Side-chain swaps in a minibinder against a conjugal transfer protein

An arginine in a loop of the target, a conjugal transfer protein from Pseudomonadota, is the most distinctive residue of this binding site. It follows a phenylalanine and a lysine and precedes a glycine, so a short stretch offers an aromatic ring, positive charge and accessible backbone. All structures and effects on binding described here are computed, and none has been measured.

Target sequence: MKRTLLFSVLVFSGASSMSVAQAKDPCQSLMCMAGMAVSGGTSGGCDNAVSDFFGINVFKRGSFRKNATSDARKSFLEQCPGAEQNQSQIDTIISAFGGTRR

Starting binder, a 93-residue minibinder: PLYQVENYALLDAERDSDGNITLILQALPDGEDGDENQDFIVINRITFSAKDGEIIGVQNYALYPDGSLEQIPIYIYDDEDLEQIAELYRAVQ

Predicted starting complex, target first:
Amino acid sequence: MKRTLLFSVLVFSGASSMSVAQAKDPCQSLMCMAGMAVSGGTSGGCDNAVSDFFGINVFKRGSFRKNATSDARKSFLEQCPGAEQNQSQIDTIISAFGGTRR
Amino acid sequence: PLYQVENYALLDAERDSDGNITLILQALPDGEDGDENQDFIVINRITFSAKDGEIIGVQNYALYPDGSLEQIPIYIYDDEDLEQIAELYRAVQ
């Protein structure tokens, strides 16, 4: 089910994978979002990492899906190696921002 | 709409010079998650190959009251969605 969600991202407008040179960095997003959750703002250098996190928005039929979005954002942060050691931070970030559209 | 099934309304269909057909759909809310609080409608553009009838392009948008479009990064199509979309495709061939 959750893996299907990620692969349904195959929305591939798909072969329009125009240039995948702009790979997202879940570790930078984890660090930047953890700081945002604590202080309410972002430092310089975090604009892309914050945009990568909030750019994950899951829709189905006519609706934005808050729970699916939260799950997808959590899975993204968990791609950072060693994420189990940071699970408390991930949980905090997802509690604050997991289902929120910016 | 030109044609409607349970979860999608066909708004328009476009044909290119190669015979490929793009369906312009409105995805209809299914009555739960956030429907009453959202102020946009969802538009799907789905392109079918004239060669074999397979889907070769998908673009999904949120259309806001001010007329702006936001590209949706992740849209889920389950088997029921794909069956309904295939029905709409057959209707415009």

In the starting model, binder residues I74 and I76 form backbone hydrogen bonds with target F59, and binder L28 does the same with target G62. The arginine, R61, makes salt bridges with binder D30, D78, E80 and D81. Each trial makes one swap in the template, the best design so far, and is compared with it.

In the first trial, with I72L, predicted binding comes out much weaker than for the template. The binder's loop isoleucine rests against target F59, whereas the leucine variant cannot be placed on the target with confidence. The two side chains are equally large and similarly hydrophobic, which suggests that the position of the branch matters, either for meeting the ring or for shaping the loop.

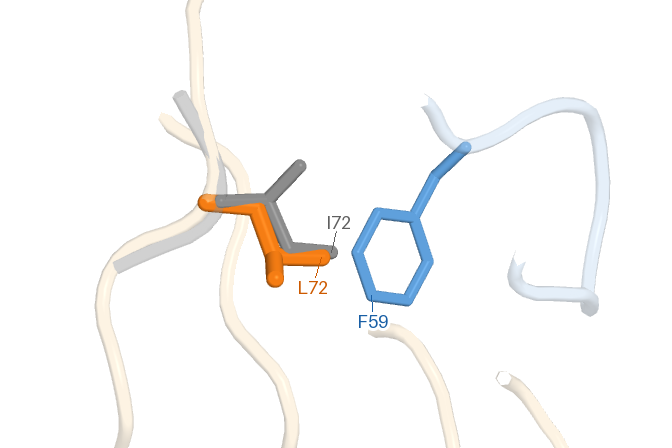
I72L laid onto the earlier design's pose near target F59, with the old side chain gray, the new one orange and target residues blue. In every panel, a dashed line is a polar contact in that particular model; the text follows the consensus of the predictions, so the two can differ.

V42Y is predicted to be highly unfavorable for binding. The valine sits on a binder strand and touches target F59 and G62, and with tyrosine there is no reliable model of the complex. A large ring may not fit where the target's backbone comes so close.

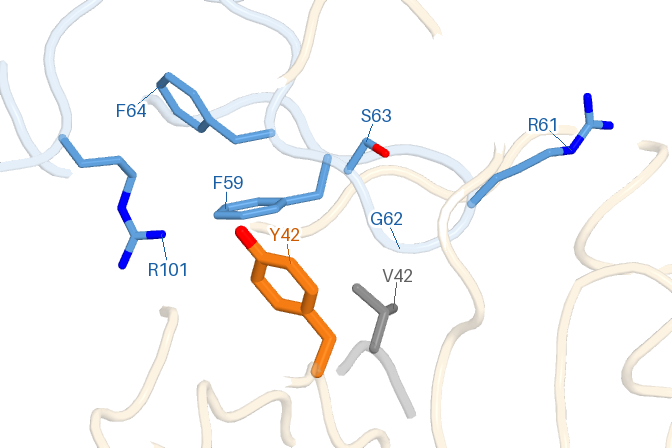
V42Y with target F59, R61, G62, S63, F64 and R101.

Our model estimates that I76A diminishes binding. Besides its backbone bond to target F59, this strand isoleucine lies against target L5, V58 and the side of K60. The alanine variant has no dependable pose. Alanine can still form backbone bonds, so the likely loss is the nonpolar cover that a larger side chain gives the paired chains.

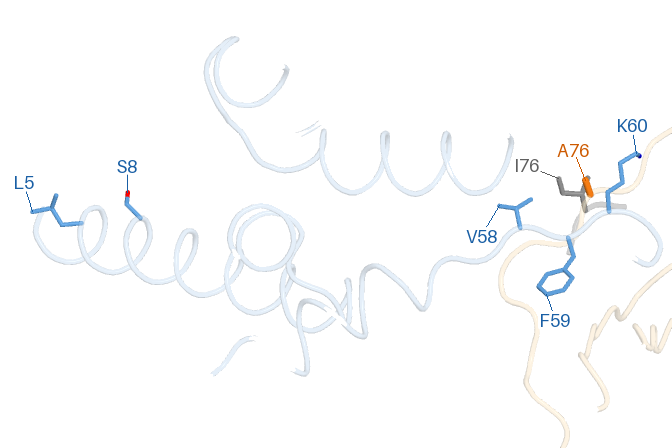
I76A with target L5, S8, V58, F59 and K60.

After P29Y, the predicted affinity for the target is higher. The binder's loop proline touches target G62, while the tyrosine lies against the neighboring S63. The pose shifts, and binder Q38 gains contact with S63 but loses its hydrogen bond to the backbone of target F64. The gain may come from a larger contact surface or from freeing the loop of proline's constraint. Y29 enters the template.

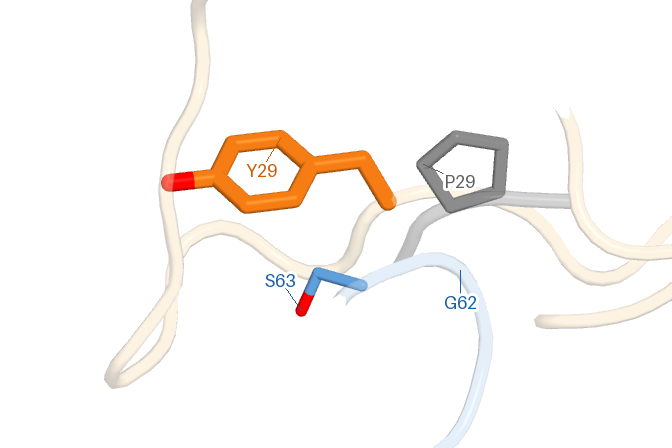
P29Y with target G62 and S63.

Given D81K, the variant is expected to fall far short of the template in binding the target. The aspartate, on a binder helix, forms salt bridges with target K60 and R61. Lysine would bring positive charge up to these basic residues, and the resulting repulsion plausibly explains why no trustworthy pose emerges.

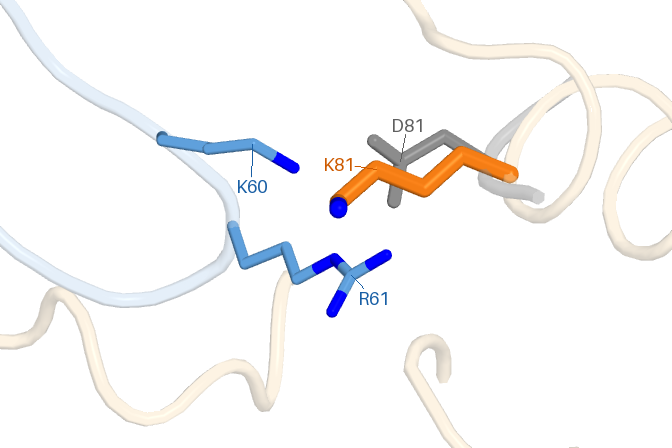
D81K laid onto the earlier design's pose beside target K60 and R61.

With Y29M, modelled binding comes out stronger than for the template. The contact at this position moves from target S63 back to G62, and binder Q38 recovers its hydrogen bond to the backbone of target F64. Methionine, like tyrosine, is longer than proline and leaves the backbone freer, but its flexible chain seems to fit the target loop without displacing Q38. M29 is carried forward.

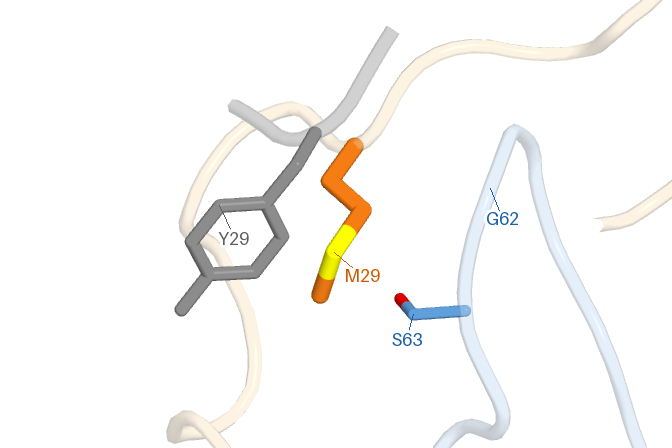
Y29M with target G62 and S63.

P73E is computed to be favorable for binding. The proline, in a binder loop, contacts target N57, whereas the glutamate only grazes target S13 and G14. Elsewhere, binder D35 comes up against target K66 and binder Q38 leaves S63. These contacts do not clearly explain the gain, although an acidic residue may suit the generally basic site, and removing proline may ease the backbone just before I74. The template takes E73.

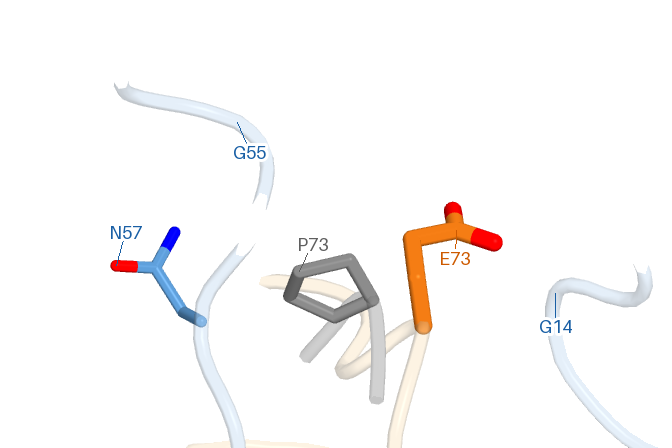
P73E with target G14, G55 and N57.

Our model estimates that A62L boosts binding. The alanine on this binder strand has no consistent contact with the target, but leucine reaches target F59. Binder D33 loses a hydrogen bond to target N67, and binder D35 loses its contact with K66. Fuller hydrophobic enclosure of the phenylalanine appears to outweigh those peripheral losses, and L62 is retained.

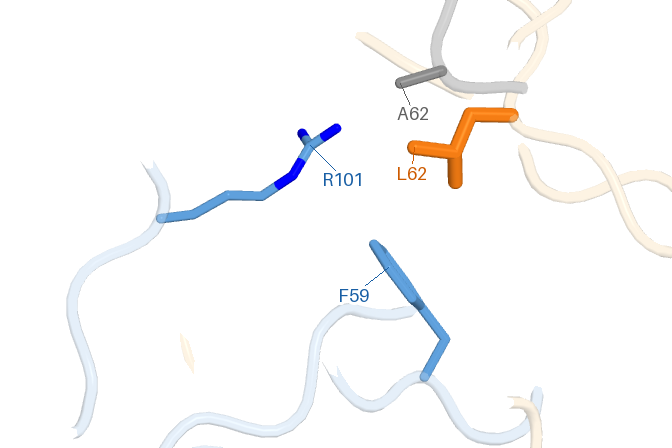
Binder swap A62L with target F59 and R101.

After Y75V, the modelled affinity is much lower. The strand tyrosine extends along target F59, K60 and R61 and hydrogen-bonds to the backbone of R61, while valine merely brushes F59. The pose shifts, bringing binder V42 against F59 and breaking the salt bridge between binder D81 and target K60. Valine suits a strand, but it probably lacks the reach and the hydroxyl needed to follow this stretch of the target.

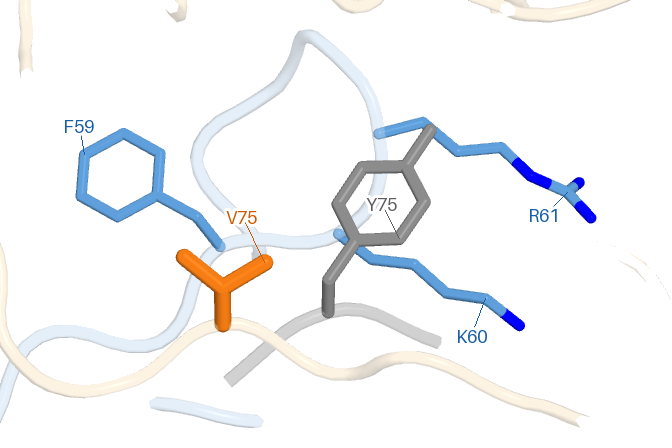
Y75V with target F59, K60 and R61.

Given Y8D, the variant is expected to bind far less well than the template. This tyrosine, on a binder strand, makes only marginal contact with target R61, yet the aspartate variant yields no credible pose. The contacts do not account for so large an effect. The ring may support the binder's own fold, and aspartate is generally a poor strand former, so an acid near R61 is not automatically helpful.

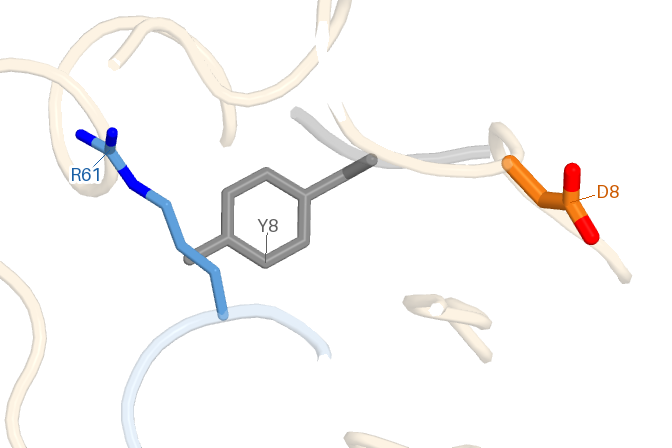
Y8D laid onto the earlier design's pose near target R61.

With D81A, predicted binding comes out much weaker than for the template. The salt bridges from this position to target K60 and R61 disappear, the alanine scarcely reaches R61, and the pose shifts. Alanine introduces no repulsion, so this trial and D81K together suggest that the negative charge itself is needed.

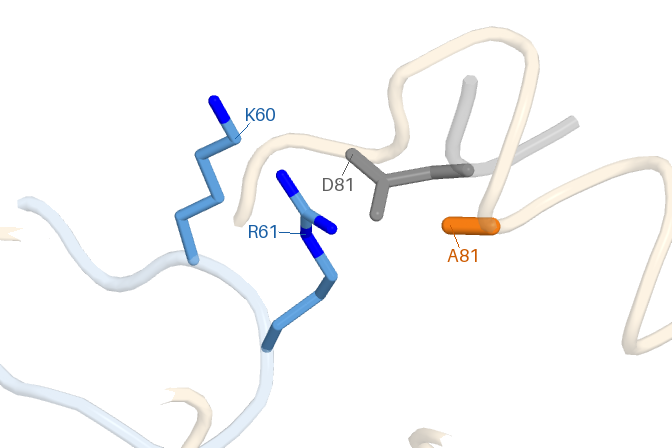
D81A with target K60 and R61.

L28Y is predicted to be strongly unfavorable for binding. The tyrosine preserves the backbone hydrogen bond that this binder loop position makes with target G62, but the adjacent M29 slides from G62 to S63. That small change hardly explains the size of the loss. Leucine may act inside the binder, setting the shape of the loop.

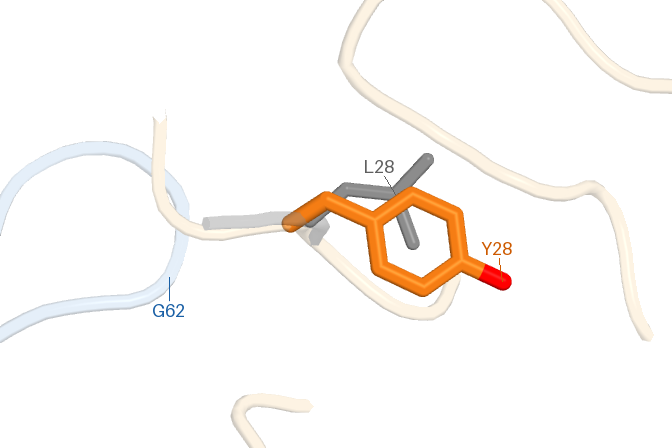
L28Y with target G62, the old binder laid onto the new pose.

Our model estimates that V42N greatly diminishes binding. The asparagine keeps valine's contact with target G62 and adds a hydrogen bond to its backbone, as does binder Y75 in the shifted pose. However, binder L28 loses its backbone bond to G62, and Y75 no longer lies along target R61. The new bonds seem to come at the cost of a better arrangement. Together with V42Y, this points to a need for a compact, nonpolar side chain.

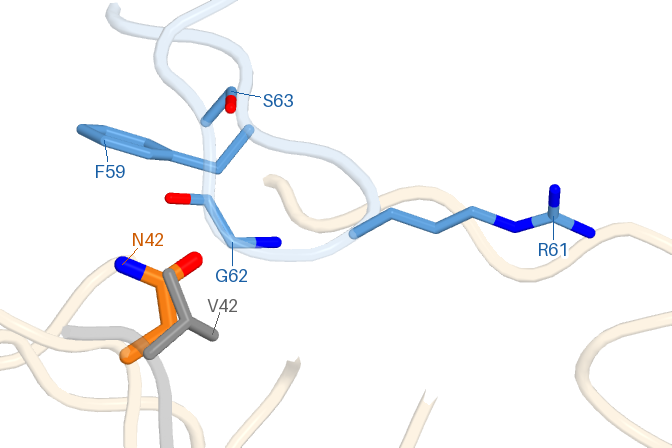
V42N with target F59, R61, G62 and S63.

After E73W, the computed affinity is far lower. In the template, the glutamate only skims target F7, S8 and G55. Tryptophan settles against target G14, and binder D33 regains its hydrogen bond to target N67, so the contacts alone give no reason for the decline. Since glutamate outperforms both proline and tryptophan, this lightly engaged position may prefer a polar or acidic side chain.

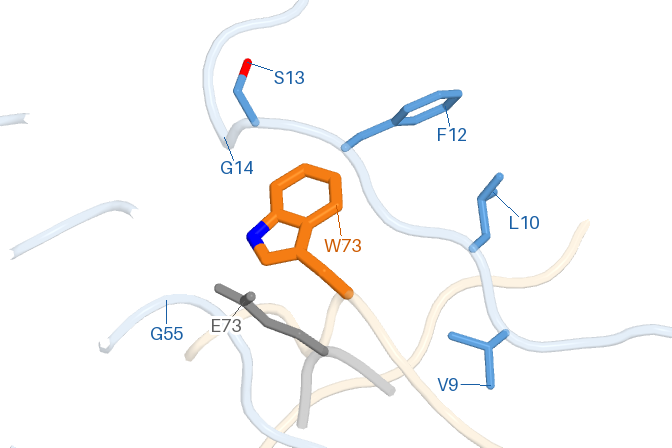
E73W with target V9, L10, F12, S13, G14 and G55.

Given L28R, the variant is expected to fall well short of the template in binding the target. The backbone bond to target G62 is lost, and the arginine is only loosely in touch with target R61 and G62. The salt bridges from binder E70 to target R101 and from binder D81 to target K60 also break. Positive charge may be unwelcome here, but neutral tyrosine also fares poorly, so the common cause is more likely the loss of leucine's fit within the binder.

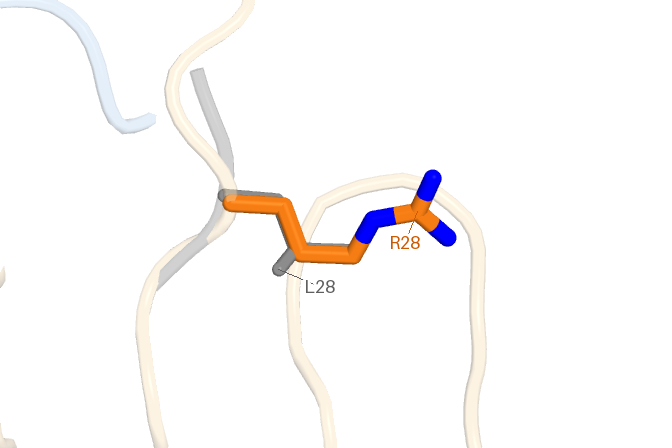
L28R, with the old binder laid onto the new pose and no target residue close enough to be drawn.

With A27D, modelled binding comes out much weaker than for the template. The strand alanine touches target R61. Aspartate touches both R61 and G62 and hydrogen-bonds to the G62 backbone, but forms no salt bridge. As the pose shifts, binder M29 meets target S63 and binder Y75 bonds to the G62 backbone. Meanwhile, binder L28 and Q38 lose their bonds to the backbones of target G62 and F64, respectively, and Y75 slips off the side of R61. As with V42N, a new polar group near G62 appears to disturb the existing network.

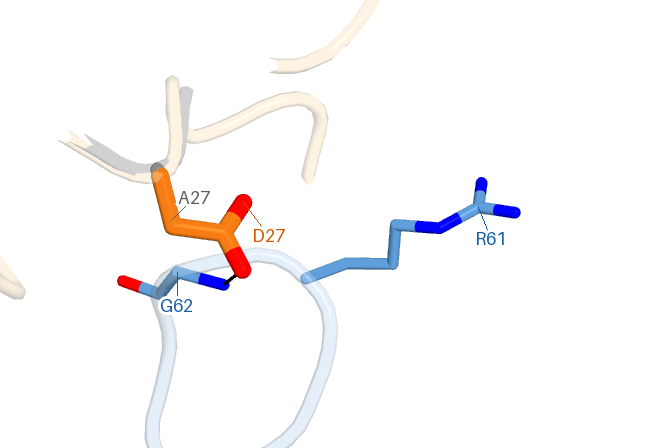
A27D with target R61 and G62.

The best design overall is the template reached with A62L. It carries P29M, A62L and P73E, has a confidently modelled interface, and is predicted to bind much more strongly than the starting binder.

Final binder: PLYQVENYALLDAERDSDGNITLILQALMDGEDGDENQDFIVINRITFSAKDGEIIGVQNYLLYPDGSLEQIEIYIYDDEDLEQIAELYRAVQ

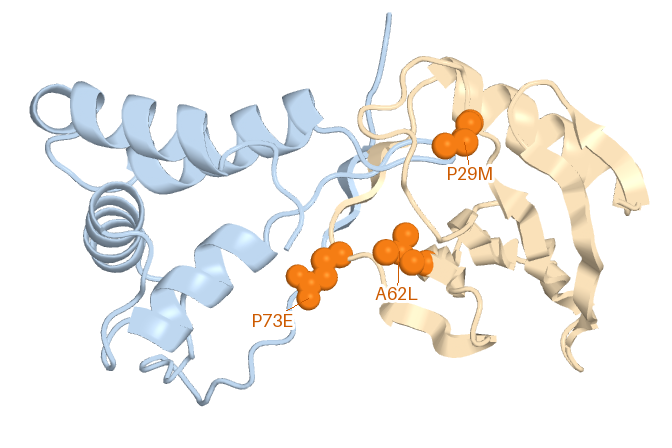
The final complex, with the target pale blue, the binder pale orange and the side chains that differ from the start as orange spheres.

The predictions favor a binder that holds the target's backbone from F59 to F64 while complementing its side chains. Binder I74 and I76 pair with target F59, and binder L28 and Q38 bond to the turn at target G62. Target F59 calls for hydrophobic neighbors of particular shapes, here binder F40, L62 and I72, with Y75 running along the loop and I76 covering target V58 and K60. The basic pair K60 and R61 calls for acidic partners, with binder D81 the tested member of a group that includes D30, D78 and E80. Binder Y64 and E70 engage target R101, although neither is varied here.

Around target G62, the models prefer a small residue at binder position 27, leucine at 28, flexible methionine at 29 and compact valine at 42. They also favor keeping tyrosine at binder position 8 and placing glutamate at 73, despite little direct contact from either. They disfavor removing or reversing the charge at 81, shortening the side chains at 75 or 76, putting large rings at 28, 42 or 73, and adding polar groups that compete for the backbone of target G62.